The target is the DUF3024 domain-containing protein from Vibrio, and the binder is an antibody Fv, with residues numbered sequentially along each chain.

Target sequence: MPFSKFEHARYNKMLNTFIEELRPPANIRHELDIEGELTNQTIEIRESIARWDRPTEKQYRSVAKITYVRTQQCWRLYWMRASGKWEKYDAFYHLEQALEAVRKDQYGCFWG

Starting design, heavy and light variable domains: VH: EVQLVESGGGLVQPGGSLRLSCAASGFTIIVNNMHWVRQAPGKGLEWVAGIRLLIGRTYYADSVKGRFTISADTSKNTAYLQMNSLRAEDTAVYYCARRGDFQRNDFGYWGQGTLVTVSS VL: DIQMTQSPSSLSASVGDRVTITCRASQDDEYDLAWYQQKPGKAPKLLISWEDKLLSGVPSRFSGSGSGTDFTLTISSLQPEDFATYYCQQSLGLPYTFGQGTKVEIK

This is the structural model for those sequences.
Amino acid sequence: MPFSKFEHARYNKMLNTFIEELRPPANIRHELDIEGELTNQTIEIRESIARWDRPTEKQYRSVAKITYVRTQQCWRLYWMRASGKWEKYDAFYHLEQALEAVRKDQYGCFWG
Amino acid sequence: EVQLVESGGGLVQPGGSLRLSCAASGFTIIVNNMHWVRQAPGKGLEWVAGIRLLIGRTYYADSVKGRFTISADTSKNTAYLQMNSLRAEDTAVYYCARRGDFQRNDFGYWGQGTLVTVSS
Amino acid sequence: DIQMTQSPSSLSASVGDRVTITCRASQDDEYDLAWYQQKPGKAPKLLISWEDKLLSGVPSRFSGSGSGTDFTLTISSLQPEDFATYYCQQSLGLPYTFGQGTKVEIK
């Protein structure tokens, strides 16, 4: 069952606030920035990086995926392995907890 | 061409301090992760510390936590390792290293290394 | 922490020999293993990254394989310039850990 319009707006606001806290200063965003997108019941967080050899082109690095599982009423957090596969990190009852785990990055899975 | 050049190694007494530098060229350090990896004489490789400047996050091996501080100066495109309370077991060649291309957690670029000797 | 166990710790081989070095991770580390070559007095050099991808400028005689916890570096026809110590490294997460190394000596 997809998010209601109210649920989508609520979670999108939380995501945007979180992303703004992490974004680099405006003067370096052309080289490196952080983006978040809520699609259906999944949040994806990624870095956008200018190519060192072609600075007008961007590469994207997947950082985290957070999926709401309505039947279990939890948010499942995943991180991106070097192989390009999503690996389960943990599950949380509240989105705030999943976002905080990404911010803290205790094990270096997201930013390290 | 990506280049990393370490400096600041030398002989120091136990309990002393040194600051290592890693000057980077061919890329901007703020858009990448910078790391220090050390190798004791005749021994293998040990990851020591890493920094993700974008988010201000630093990471340390347990063996150096509380004694070493990794930092960087983006205006000089240089990373640093401040080593305090040095011990004999910290004797090693210290390499700075950059992670490989995007989406990889390996070290694709290494400096030549700088020797730190901790001896009475 | 993920422990990396390499074997053998050293070996001697002749030019032209096929050489294999193995690395076992203490946890499942599919597609997140790297291999390095280090010559005396030099920094390590990355040879193989995830999914056994050979880095640019690395001779095709080097190959990597494996899955789960067991990984192999193969040199199909050993050359005199391949005298070095080889390390595996897990890149699943911090702390990054290396195998203890395998010294390859040419007879």

The structures and the binding effects described here were all computed with a model; nothing was measured.

The first variant carried light Asp29→Val, in CDR-L1. With this substitution, the binder was predicted to hold the target less firmly, so the starting design remained the best design so far. Valine replaced a negatively charged side chain with a purely hydrophobic one. The model could not place either version on the target with confidence, so there were no reliable contacts with which to explain the result.

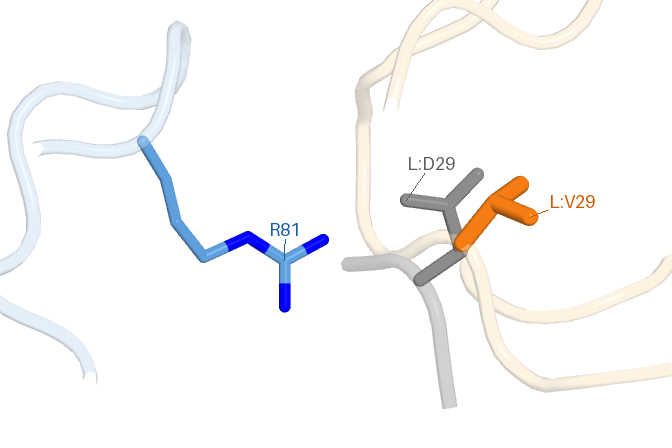
Close-up of light Asp29→Val, old side chain gray and new one orange, with the target's Arg81 in blue. Dashes in these pictures mark polar contacts in a single prediction; the text counts only contacts that most of the models share.

Next came heavy Ile55→Val, in CDR-H2. With it in place, recognition of the target was predicted to deteriorate, and the starting design was kept. The substitution was a small one: both side chains are branched and hydrophobic, and valine is one carbon shorter. The binding pose was again uncertain before and after, so the loss could not be traced to any particular contact.

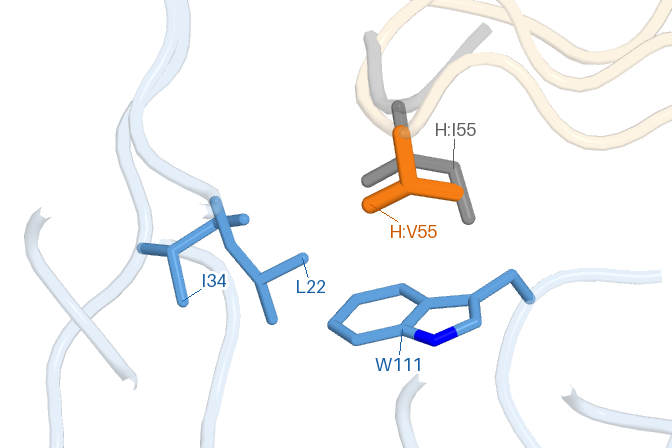
Close-up of heavy Ile55→Val with the target's Leu22, Ile34 and Trp111.

In CDR-L3, the variant with light Leu92→Thr appeared in the model to bind the target less tightly, and it was not carried forward. Threonine is smaller than leucine and brings a hydroxyl group to a position that had been entirely hydrophobic. Without a dependable pose for either side chain, it stayed unclear whether that change in polarity mattered at the interface or within the antibody itself.

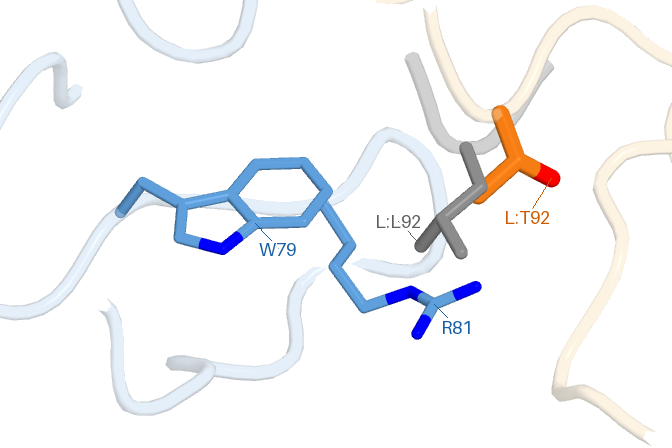
Close-up of light Leu92→Thr with the target's Trp79 and Arg81.

One residue earlier in the same loop, light Ser91→Thr was tried. With this substitution, the binder was predicted to hold the target about as firmly as before, and the starting design stayed in place. Serine and threonine both carry a hydroxyl group, and threonine adds only a methyl group. The similarity of the two fits the flat result, though once more no trustworthy contacts were available to confirm it.

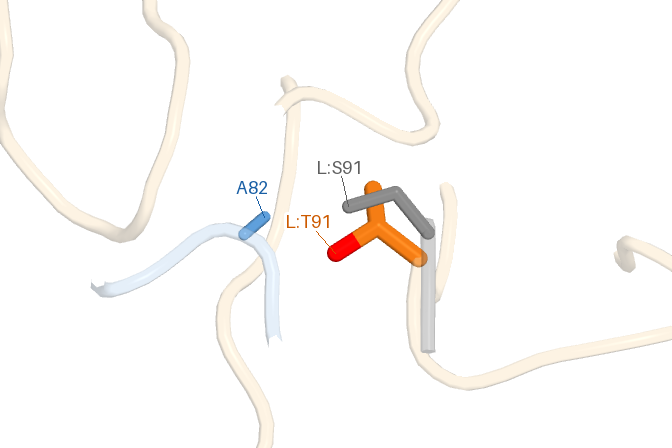
Close-up of light Ser91→Thr with the target's Ala82.

The next variant returned to CDR-H2 with heavy Arg57→Val. Recognition of the target was predicted to improve, and this became the best design so far. Arg57 had no reliably modelled contacts. Val57 was placed at the edge of a group of target residues, making only light contact with Arg103, Lys104, Asp105 and Trp111. Two of these are positively charged, so the gain may have come from removing a positive charge from the binder at this spot.

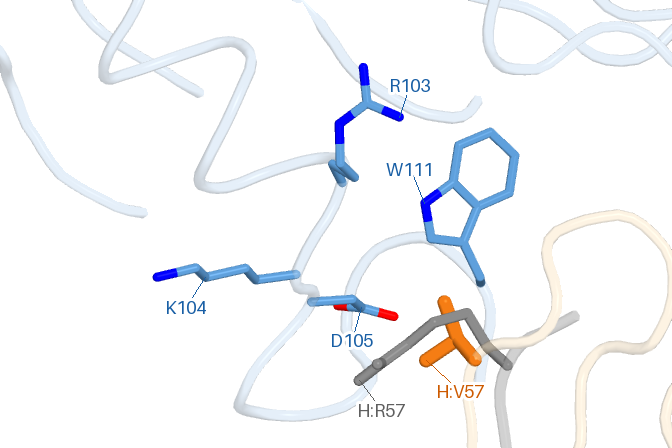
Close-up of heavy Arg57→Val with the target's Arg103, Lys104, Asp105 and Trp111.

Heavy Leu54→Ser followed, in the same loop. The variant with this substitution appeared in the model to bind the target more tightly, and it was adopted as the best design so far. Leu54 had rested against the target's Pro24, Leu32 and Ile34, a hydrophobic patch. The smaller, polar Ser54 made only slight contact with Leu22, Leu32 and Glu47. Elsewhere, light Asp32 lost its hydrogen bonds to the backbone of Ala82 and Ser83. On paper the interface had lost more than it gained, so the contacts do not explain the improvement.

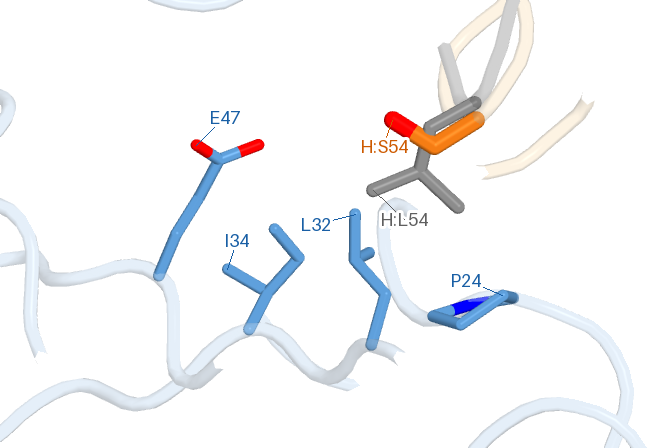
Close-up of heavy Leu54→Ser with the target's Pro24, Leu32, Ile34 and Glu47.

Heavy Ile55→Val was then tried again, now on the improved design. With this substitution, the binder was predicted to hold the target about as firmly, and isoleucine was retained. Ile55 had been nestled against the target's Leu22 and Trp111, and Val55 kept both contacts, as one might expect of two such similar side chains. Heavy Asn33 and heavy Arg99 each lost a hydrogen bond to the backbone of Gly112, without any visible cost in the prediction.

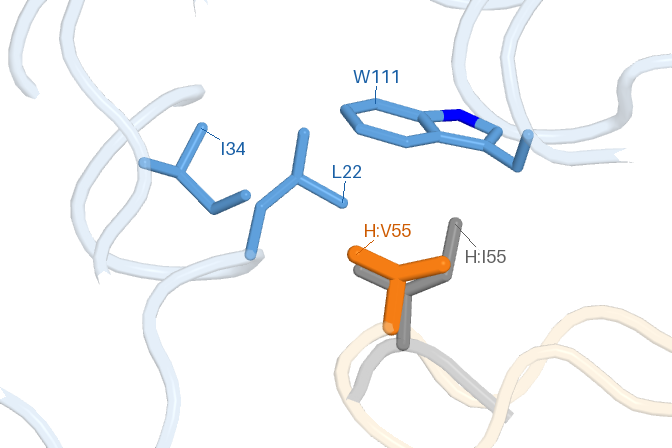
Close-up of heavy Ile55→Val, on the improved design, with the target's Leu22, Ile34 and Trp111.

In CDR-L3, light Leu94→Tyr was the next substitution. Recognition of the target was predicted to deteriorate, and leucine was kept. Leu94 had lain against the target's Tyr107 and Gly108, and the larger, aromatic Tyr94 touched the same two residues. The one recorded loss was the hydrogen bond from heavy Arg99 to the backbone of Gly112. That bond had also vanished in the previous variant with no penalty, so it is a weak explanation, and the cause remained open.

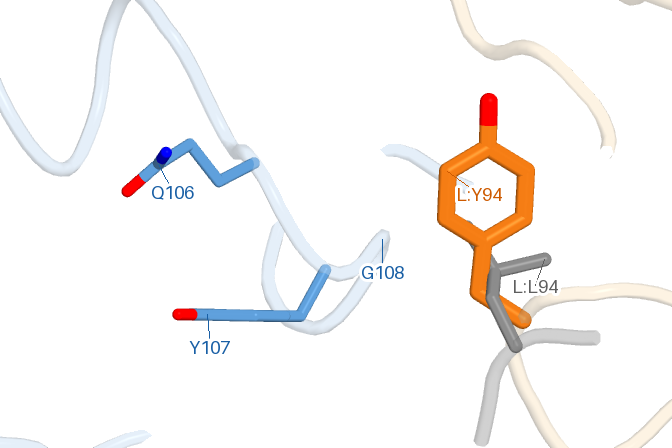
Close-up of light Leu94→Tyr with the target's Gln106, Tyr107 and Gly108.

A double variant combined heavy Val31→Tyr + light Asp29→Glu, one substitution in CDR-H1 and one in CDR-L1. It appeared in the model to bind the target far less tightly, and neither substitution was kept. Before the change, Val31 had packed against the target's Glu31 and Leu32, while Asp29 had formed a salt bridge with Arg81. Afterwards the model had no dependable placement for either new residue. Tyrosine is much bulkier than valine, and glutamate keeps the charge of aspartate on a longer side chain. Either could have disturbed the fit, and the result does not show which one did.

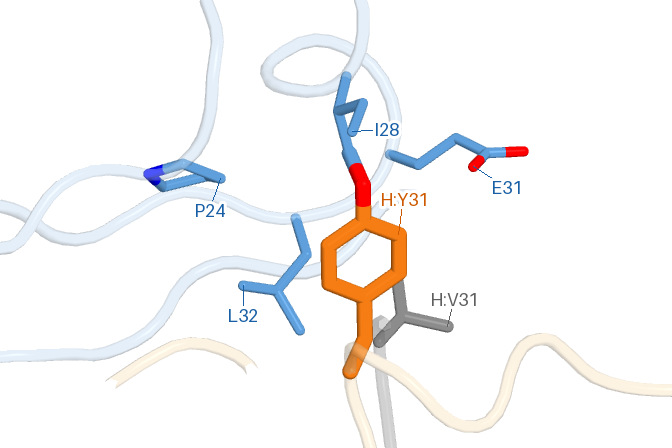
Close-up of heavy Val31→Tyr with the target's Pro24, Ile28, Glu31 and Leu32.

Heavy Arg99→Tyr, in CDR-H3, came next. With this substitution, the binder was predicted to hold the target far more firmly, and it became the best design so far. Arg99 had made a hydrogen bond to the backbone of Gly112, but it also sat near the target's Arg61, which has the same charge. Tyr99 instead packed against Gly112. Around it the loop's contacts changed: heavy Asp101 and Phe102 now lay against Trp52, while Phe102 left Ile49, Gln103 left Arg61 and heavy Asn33 lost its hydrogen bond to the backbone of Gly112. Relief from the repulsion at Arg99 may have helped, although heavy Arg104 had now moved close to Arg61 itself, so this can be only part of the account.

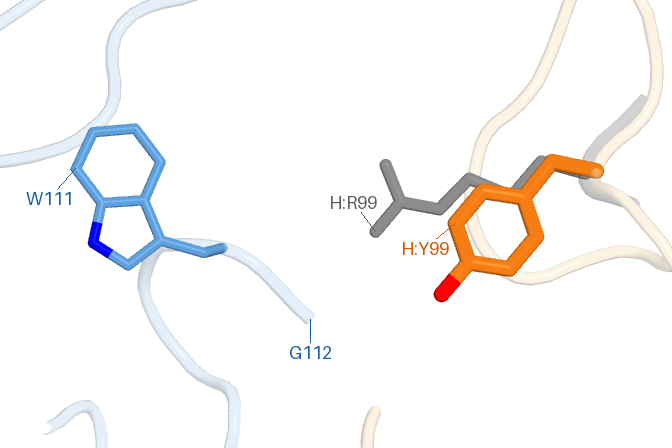
Close-up of heavy Arg99→Tyr with the target's Trp111 and Gly112.

The light chain's position 29 was then tested alone, with Asp29→Ala. Recognition of the target was predicted to deteriorate sharply, and aspartate was kept. Asp29 had formed a salt bridge with the target's Arg81, whereas Ala29 had no lasting contact with the target. Losing a negative charge opposite an arginine is the likeliest reason. Some new contacts did appear, including a salt bridge from heavy Arg104 to Glu47 and a hydrogen bond from the same residue to the backbone of Trp111, but they did not make up for the loss. Light Glu30 also shifted its packing from Lys85 to Arg81.

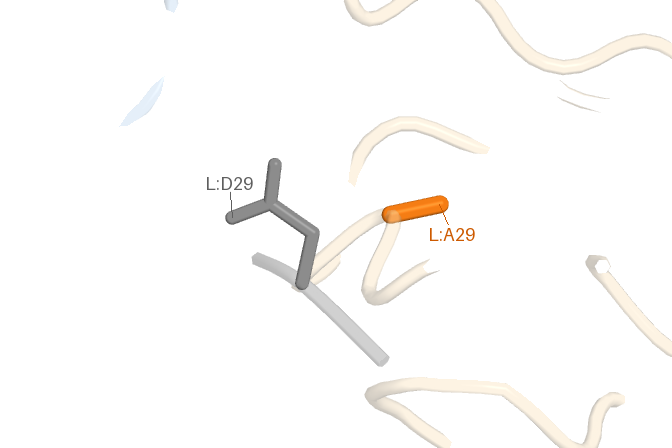
Close-up of light Asp29→Ala, with the old binder laid onto the new pose and no target residue near enough to be drawn.

Heavy Ile55→Val was examined once more, this time alongside Tyr99. The variant appeared in the model to bind the target less tightly, and isoleucine stayed. As before, both side chains packed against Leu22 and Trp111, and light Glu30 even gained a salt bridge with Arg81. The listed contacts therefore do not explain the drop. Valine's slightly smaller hydrophobic surface may have contributed, but the same substitution had been neutral in the earlier background.

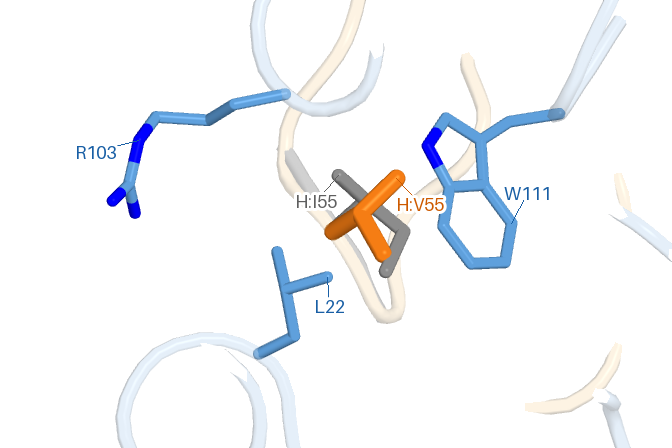
Close-up of heavy Ile55→Val, alongside Tyr99, with the target's Leu22, Arg103 and Trp111.

Light Glu30→Asp, in CDR-L1, was next. With this substitution, the binder was predicted to hold the target about as firmly, and glutamate was kept for the moment. Glu30 had hydrogen-bonded to the target's Ser83 and had both packed against Lys85 and formed a salt bridge with it. Asp30, with the same charge on a shorter side chain, made only light contact with those two residues. The retained negative charge near Lys85 may be why so little changed.

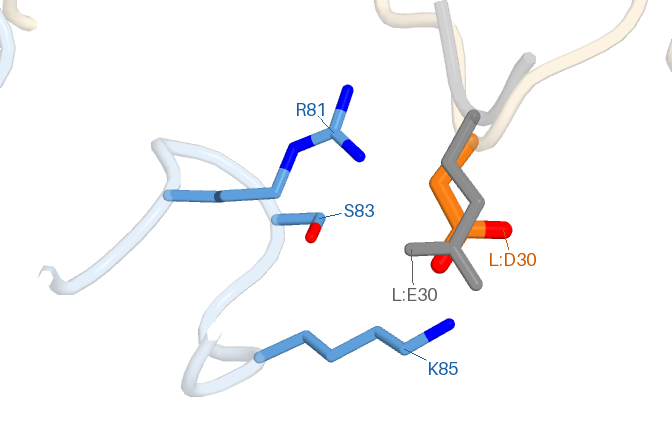
Close-up of light Glu30→Asp with the target's Arg81, Ser83 and Lys85.

The same light-chain substitution was then paired with one in CDR-H1: heavy Thr28→Lys + light Glu30→Asp. Recognition of the target was predicted to improve, and the pair became the best design so far. Thr28 had only grazed the target's Glu31, while Lys28 packed against it and formed a salt bridge. Asp30 now hydrogen-bonded to Ser83, packed on it and formed a salt bridge with Lys85. Heavy Val31 lost its contact with Glu31. Since Glu30→Asp alone had been neutral on the same design, the gain probably came from Lys28 and its attraction to Glu31, though the two substitutions may have worked together.

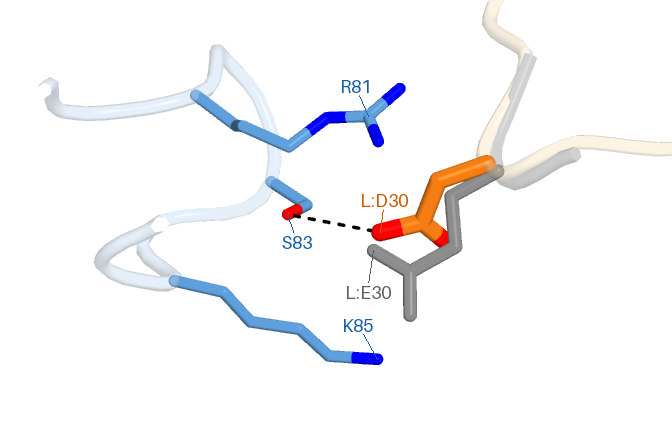
Close-up of light Glu30→Asp, from the variant that also carried heavy Thr28→Lys, with the target's Arg81, Ser83 and Lys85.

Then came heavy Arg104→Pro, in CDR-H3. This variant appeared in the model to bind the target far less tightly, and arginine was retained. Despite the like charge, Arg104 had packed against the target's Arg61, and it had also hydrogen-bonded to the backbone of Gly112. Pro104 had no lasting contact with the target, and heavy Asp101 and Phe102 lost their packing on Trp52. Proline's side chain cannot form hydrogen bonds, which probably accounts for part of the loss.

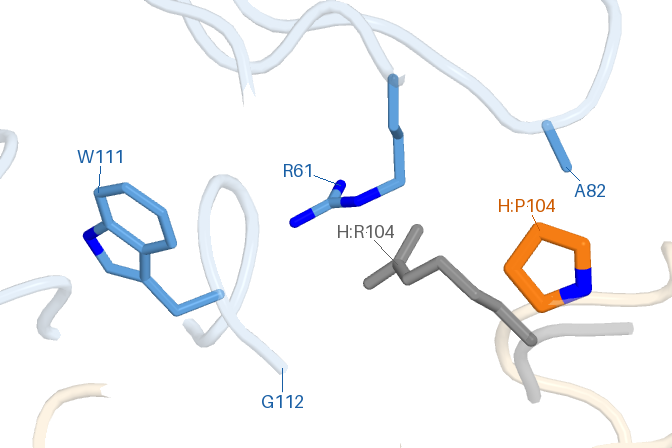
Close-up of heavy Arg104→Pro with the target's Arg61, Ala82, Trp111 and Gly112.

The overall best was therefore the variant with heavy Thr28→Lys + Leu54→Ser + Arg57→Val + Arg99→Tyr and light Glu30→Asp. It was predicted to bind far better than the starting design, with a confidently modelled interface.

Final design, heavy and light variable domains: VH: EVQLVESGGGLVQPGGSLRLSCAASGFKIIVNNMHWVRQAPGKGLEWVAGIRLSIGVTYYADSVKGRFTISADTSKNTAYLQMNSLRAEDTAVYYCARYGDFQRNDFGYWGQGTLVTVSS VL: DIQMTQSPSSLSASVGDRVTITCRASQDDDYDLAWYQQKPGKAPKLLISWEDKLLSGVPSRFSGSGSGTDFTLTISSLQPEDFATYYCQQSLGLPYTFGQGTKVEIK

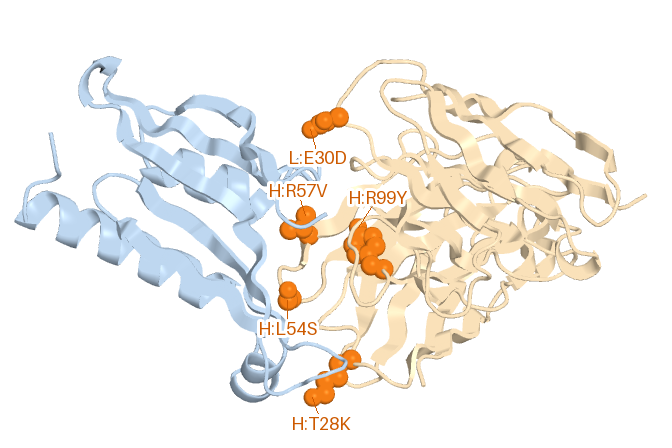
The whole final complex, target pale blue and binder pale orange, with the side chains that differ from the starting design shown as orange spheres.

For this target, the predictions favor a binder that matches charge closely. In CDR-L1, position 29 needs a negative charge facing Arg81: valine and alanine both lost ground there, and glutamate did so only in a double variant, so its own effect is unknown. Position 30 suits a short or longer acid near Ser83 and Lys85. In CDR-H1, a lysine at position 28 probably helps by pairing with Glu31, and Val31 is best left alone until tyrosine has been tested there by itself.

CDR-H2 favors isoleucine at 55, against Leu22 and Trp111; valine was never better and twice worse. Serine is preferred to leucine at 54, for reasons the contacts do not show, and valine to arginine at 57, near Arg103 and Lys104. Heavy Arg52, which forms a salt bridge with Glu47, and Tyr59, which hydrogen-bonds to Asp105 and the backbone of Gly112, also appear to support the interface, but neither was varied.

In CDR-H3, an aromatic tyrosine at 99 is favored over arginine, while Arg104 should stay, and proline should be avoided there. In CDR-L3, the predictions favor keeping leucine at 92 and 94. The main things to avoid are removing the acid that faces Arg81, and assuming that every arginine near Arg61 is harmful: replacing Arg99 helped, but replacing Arg104 with proline did not.